Side-chain substitutions in a minibinder against a Bradyrhizobium DUF3303 family protein

Target sequence: MKYMLEYTVRTAGLSHDQNFAGSQSLLTAFSKWKPEEEKGLTIHAFVANLAGRGGYVLVEADDPKIITTFVSKYNFWNDITVVPVIDIGESVPINASSLAWAQSASRS

Starting binder, 64 residues: MSERVRRTVAEIDEALKERDAKAIEGFLTMTAAVGGAGPDDPEIRELTEGVAAVTRRHLREALS

Structure prediction before any mutation:
Amino acid sequence: MKYMLEYTVRTAGLSHDQNFAGSQSLLTAFSKWKPEEEKGLTIHAFVANLAGRGGYVLVEADDPKIITTFVSKYNFWNDITVVPVIDIGESVPINASSLAWAQSASRS
Amino acid sequence: MSERVRRTVAEIDEALKERDAKAIEGFLTMTAAVGGAGPDDPEIRELTEGVAAVTRRHLREALS
């Protein structure tokens, strides 16, 4: 199952020293991140917003608890949303079958 | 450059040693996000620019 993660770096309402400490600690923690140790997690894309303040990570895992484990590491610094997604090539035939069913089911 | 910026960059420089290119690319992306999310703050900008510079060096070495 694929998930789109949207991350946003929290800075609102913080002092200069608090923002510096947050940036320092996040960068330090992430500099030690070992993606190969994220068992069962595949990262397909990892991008930053052009204007900053966050970005997106497209991930895949068979167990949603793997997603929770990954995102919970960074909730201290980031607001993270998790949206389950499927490839457009998988969505199209499902929508076609659903339309065919709806047309058949609604005929009297 | 402030002393706490220099210390942090040196610590991250050390932490990035022998990391693979995928991890370093992810870290460079996070550094850009932190830099863009901060207020217009010279010290945070110095931090993110200094971290980005050492990270690019490590990425170049990891890809060679």

The site centred on a helical stretch of the target, where F20, L27 and F30 offered nonpolar surface among polar residues such as H16, D17 and S31. Strands bearing Y7, V9 and F46 to A48 flanked it, as did loops around K34 and R53. All three binder helices took part. Every structure and outcome here was computed, with designs judged by a predicted interface score rather than an assay.

1. The opening round made R19Y in a binder loop, where the arginine had hydrogen-bonded to the target's S31 backbone and lain against K32 and K34. The variant ranked worse and was dropped. It had no reliable pose, but a rigid ring may have followed this polar edge less readily than a flexible chain.

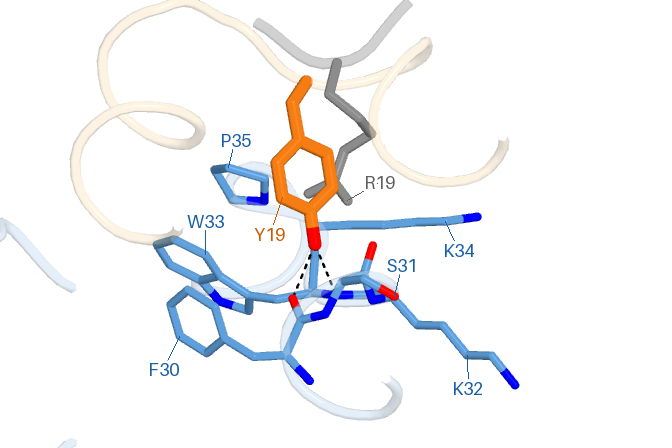
R19Y near target S31, K32 and K34, with the old side chain gray, the new one orange and target residues blue. Dashes in these pictures mark polar contacts in a single prediction; the text counts only contacts that most of the models share.

2. A37R lengthened an alanine in the binder's second helix that had rested against target R53. The result was inferior by the score, and alanine stayed. No dependable complex emerged; crowding was a plausible cause, perhaps compounded by placing a positive charge near R53.

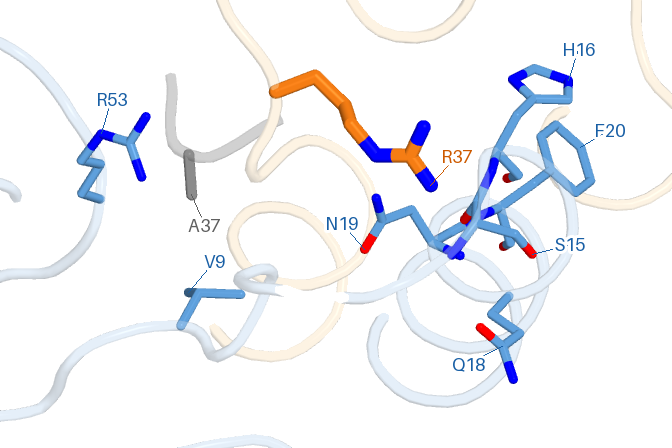
A37R laid onto the earlier design's pose, near target V9, N19 and R53.

3. G38F changed a binder loop glycine that had made no lasting contact with the target. This design ranked far better and became the best so far. The ring packed against target T11 and N19, probably burying surface that glycine, with no side chain, had left uncovered.

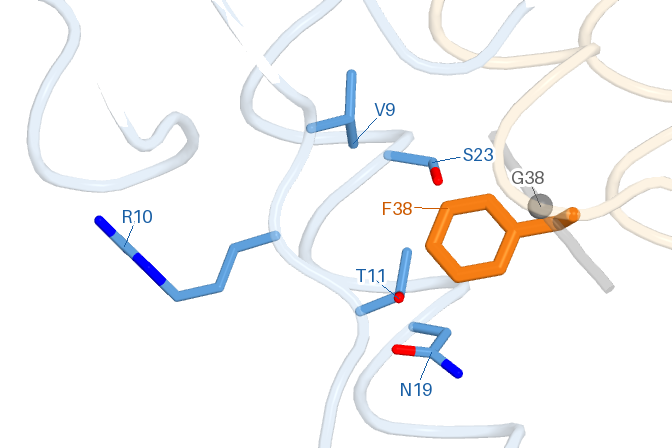
G38F with target T11 and N19.

4. In the binder's second helix, A33S altered a residue that had touched target G54 and shared a backbone hydrogen bond with R53. It proved superior by the score and was carried forward. Serine lay against target Y7 and hydrogen-bonded to both Y7 and the G54 backbone. The hydroxyl apparently found polar partners while adding little bulk.

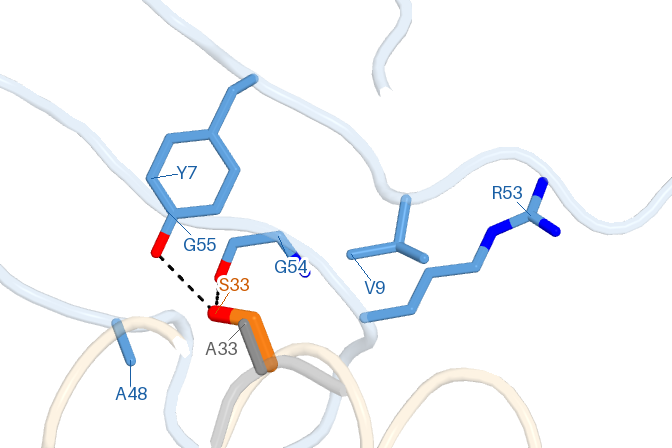
A33S with target Y7, R53 and G54.

5. R4I replaced an arginine in the binder's first helix that had formed a hydrogen bond with target H16, a salt bridge with D17 and packing with F20. The design ranked far worse and was discarded. Its placement was uncertain, but isoleucine could supply neither polar interaction, which likely explained the fall.

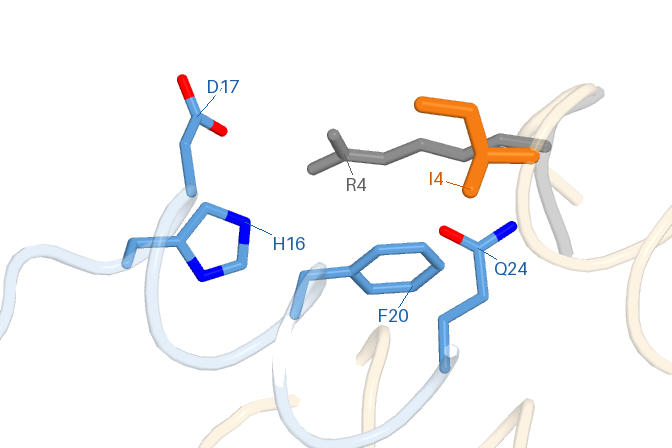
R4I laid onto the earlier design's pose, near target H16, D17 and F20.

6. F27I exchanged a ring in the binder's second helix, seated against target L27, F30 and S31, for a branched chain. The ranking was about level, and phenylalanine was retained. Isoleucine met the same residues, suggesting that this patch did not require an aromatic partner. Binder R19 also gained a hydrogen bond to the target's W33 backbone, without evident net benefit.

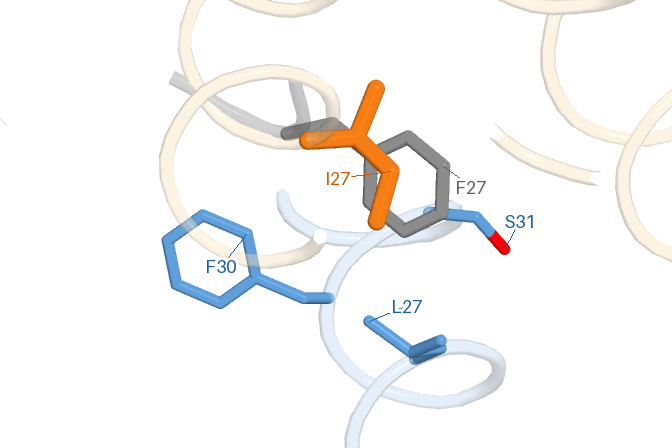
F27I with target L27, F30 and S31.

7. L16E put an acid in the binder's first helix, where leucine had leaned on target S31. By the score it was far inferior, so leucine remained. The model could not place the variant confidently. The small contact alone hardly explained so large a loss; leucine may also have supported the binder's own fold.

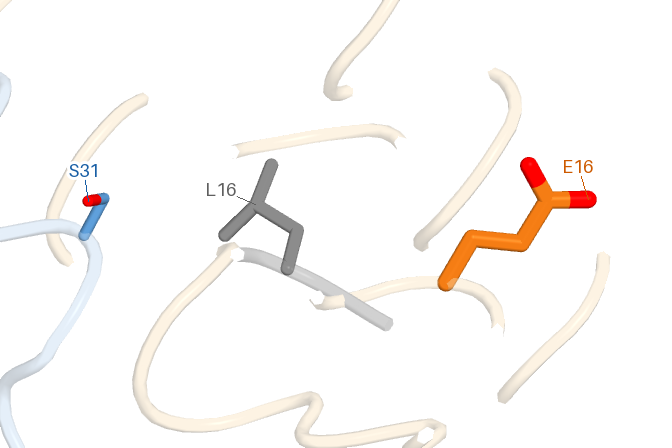
L16E laid onto the earlier design's pose, beside target S31.

8. F27Y+A37Q changed both the binder ring facing target L27, F30 and S31 and the alanine now touching V9 and R53. The pair ranked far worse and was rejected. Both residues kept their neighbours, with tyrosine adding a hydrogen bond to the backbone of target L27 and glutamine one to that of R53. Among other shifts, binder A23 left target P35. The larger side chains may have disturbed the fit, though this round could not divide the blame.

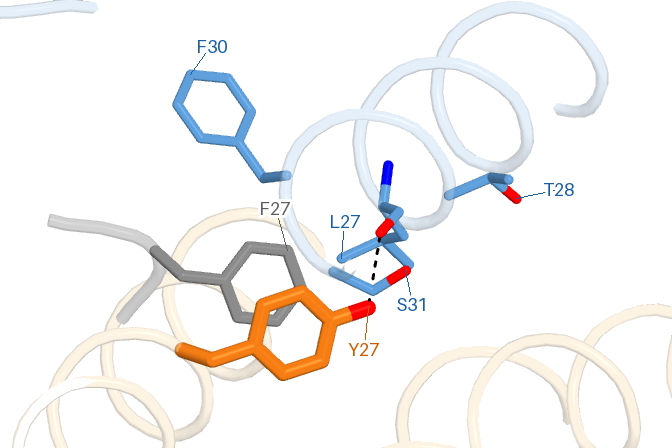
F27Y with target L27, T28, F30 and S31.

9. F27Y was then made alone, again replacing the phenylalanine against target L27, F30 and S31. It ranked worse and was set aside. The packing and the new backbone hydrogen bond recurred, so that bond may not have repaid the cost of moving a hydroxyl out of water. The loss was smaller than in round 8, suggesting that A37Q had added harm there.

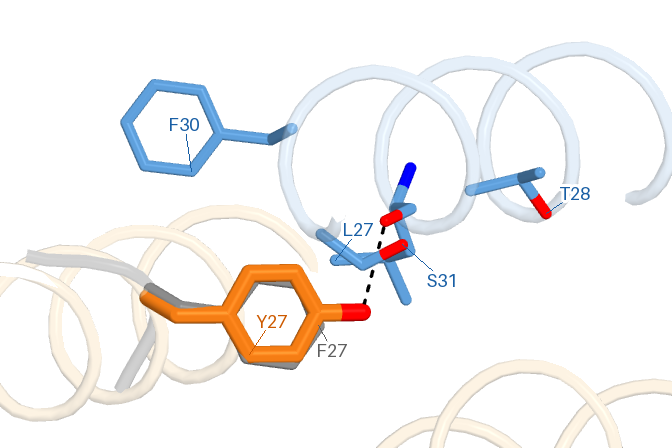
F27Y as a single substitution, with target L27, F30 and S31.

10. L47F enlarged a leucine in the binder's third helix that had packed against target F20, S23 and L27. The score was essentially unchanged, and the substitution was not kept. Phenylalanine held those contacts and reached target Q24, while binder V51 met target L27. Leucine seemingly covered this patch well enough already.

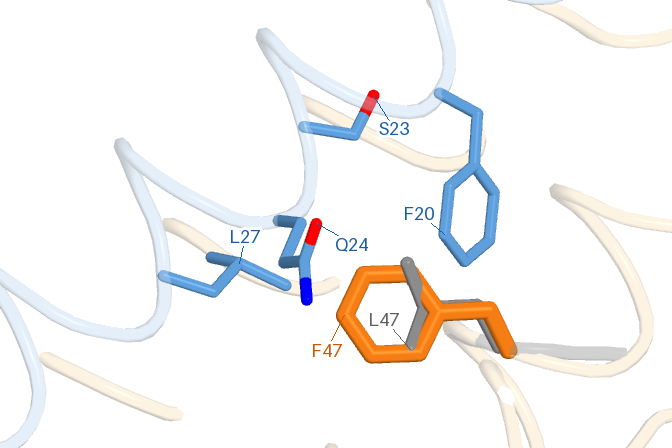
L47F with target F20, S23, Q24 and L27.

11. L47N placed an amide where the same leucine had met target F20, S23 and L27. This variant was far inferior by the score and went no further. No trustworthy pose was obtained. Together with round 10, the result suggested that nonpolar character mattered here more than exact shape.

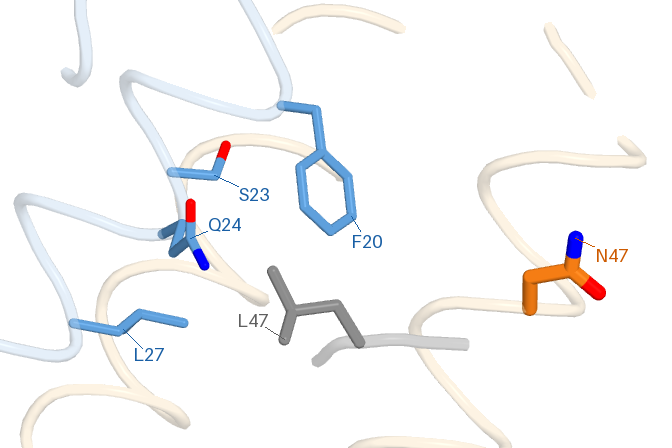
L47N laid onto the earlier design's pose, near target F20, S23 and L27.

12. R19K+F38G changed the binder arginine, by now close to the like charge of target K34, and removed the ring against target T11 and N19. The combination ranked far worse and was abandoned. Lysine hydrogen-bonded to the target backbone at S31 and W33, while glycine only grazed R53. Given round 3, losing the ring was the likely main cause; the effect of lysine was not isolated.

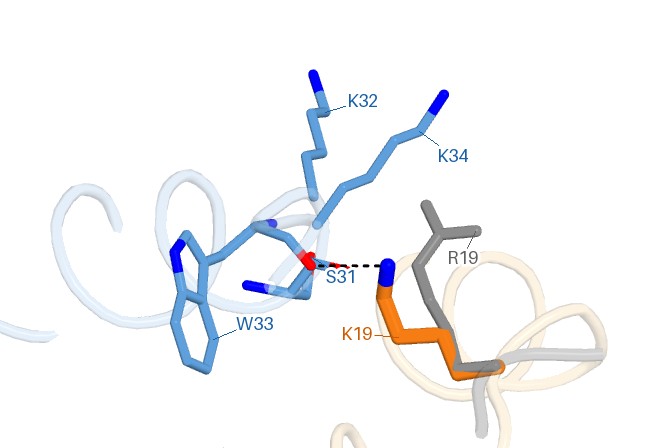
R19K with target S31, K32, W33 and K34.

13. R19Q+F27M replaced that arginine near target K34 and the phenylalanine against target L27, F30 and S31. Superior by the score, it became the best design so far. Glutamine hydrogen-bonded to K34 and the backbone of S31 and W33, and packed against K32; the backbone of binder E18 also bonded to K34. Methionine preserved the ring's contacts. A neutral amide plausibly relieved charge repulsion, but neither substitution was tested alone, so the credit belonged to the pair.

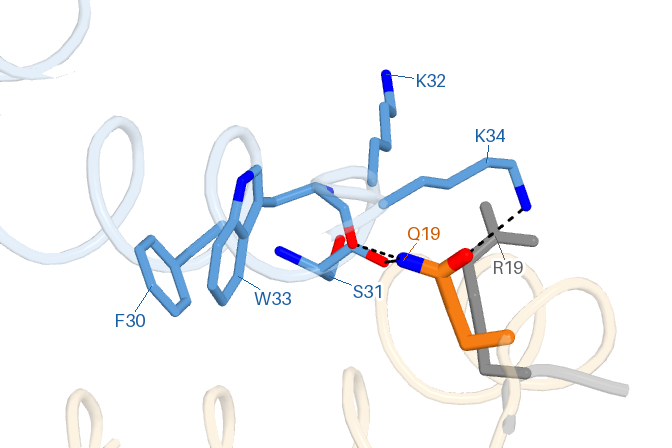
R19Q with target S31, K32, W33 and K34.

14. E18P+T31I changed the binder glutamate whose backbone bonded to target K34, along with a second-helix threonine that only brushed target L27. The design ranked about the same and was not adopted. Proline made no persistent contact, and isoleucine remained marginal. Binder Q19 lost its K32 packing and merely rested against K34, suggesting that the lost contacts mattered little or were offset.

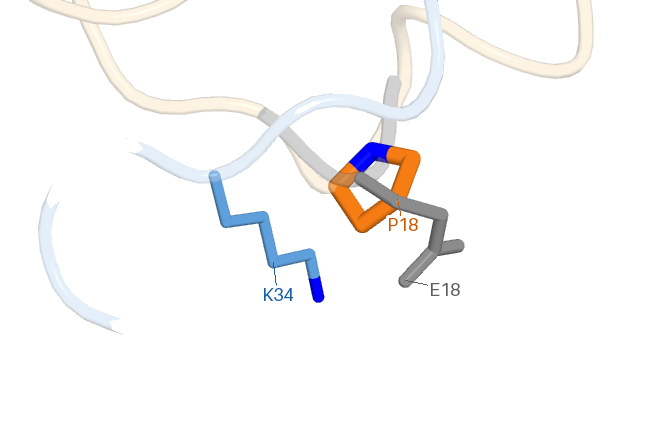
E18P beside target K34.

15. E18P+E49D combined proline, again replacing the residue bonded to target K34, with a shorter acid at a third-helix position lacking any regular target contact. The score again held level, leaving the best design so far in place. Neither new residue engaged the target, and binder Q19 once more lost its K32 packing and K34 hydrogen bond. The bonds to K34 therefore appeared dispensable.

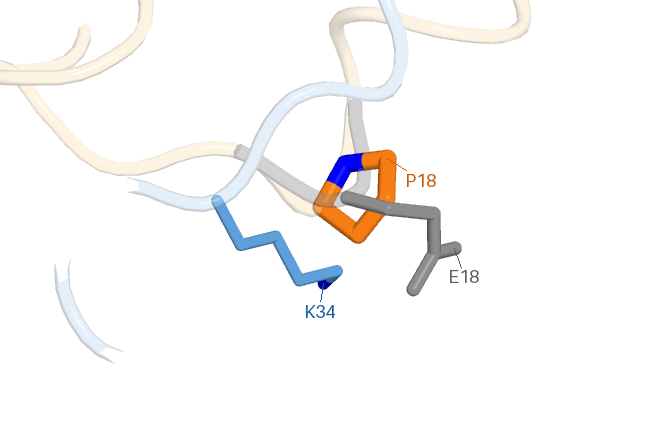
E18P in this variant, with target K34.

16. T29M+A37E altered two residues of the binder's second helix: threonine against target F46, V47 and A48, and alanine against V9 and R53. The variant ranked worse and was not retained. Methionine kept the same partners, while glutamate reached target T11 and formed a salt bridge with R53; binder V34 lost target L26. Either substitution could have been responsible, but every design with a longer residue at 37 had fared worse, whether positive, neutral or negative, hinting at limited room.

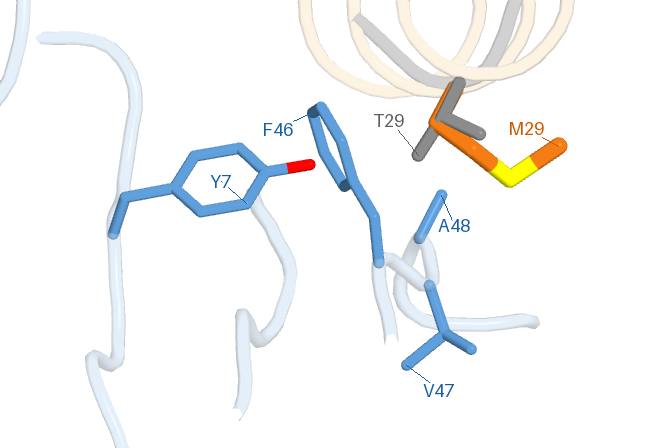
T29M with target Y7, F46, V47 and A48.

The best design overall came from round 13 and carried R19Q+F27M+A33S+G38F. It ranked far better than the start, and its interface was predicted with confidence.

Final sequence: MSERVRRTVAEIDEALKEQDAKAIEGMLTMTASVGGAFPDDPEIRELTEGVAAVTRRHLREALS

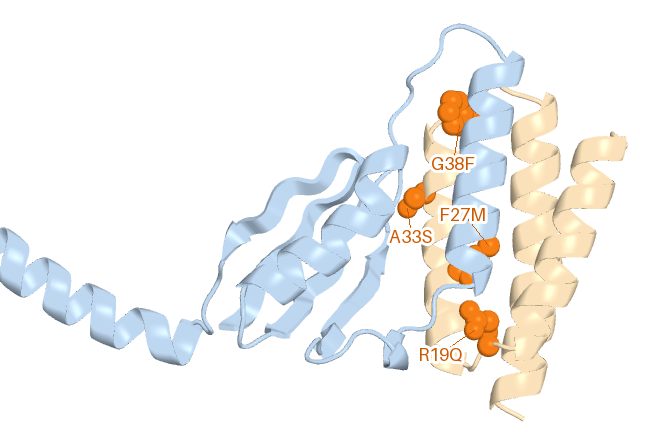
The final complex, with the target pale blue, the binder pale orange and side chains differing from the start as orange spheres.

The predictions favored nonpolar cover for the target's helical face: leucine or phenylalanine at binder 47 against F20 and L27, and methionine, phenylalanine or isoleucine at binder 27 against L27 and F30. Binder I12, M30, V34 and I44 also packed on this face, although they were never varied. The clearest gain came from a ring at binder 38 against target T11 and N19, and leucine was preferred to glutamate at binder 16.

Among polar groups, the predictions favored arginine at binder 4 for target H16 and D17, and serine at binder 33 for Y7 and the G54 backbone. Glutamine at binder 19 suited the S31 to K34 edge, at least alongside M27, and alanine remained the best-supported choice at 37. The changes to avoid, by these predictions, were removing R4 or F38, making 47 polar, charging 16, placing tyrosine at 19 or 27, and lengthening 37, even where the new side chain offered a hydrogen bond or salt bridge.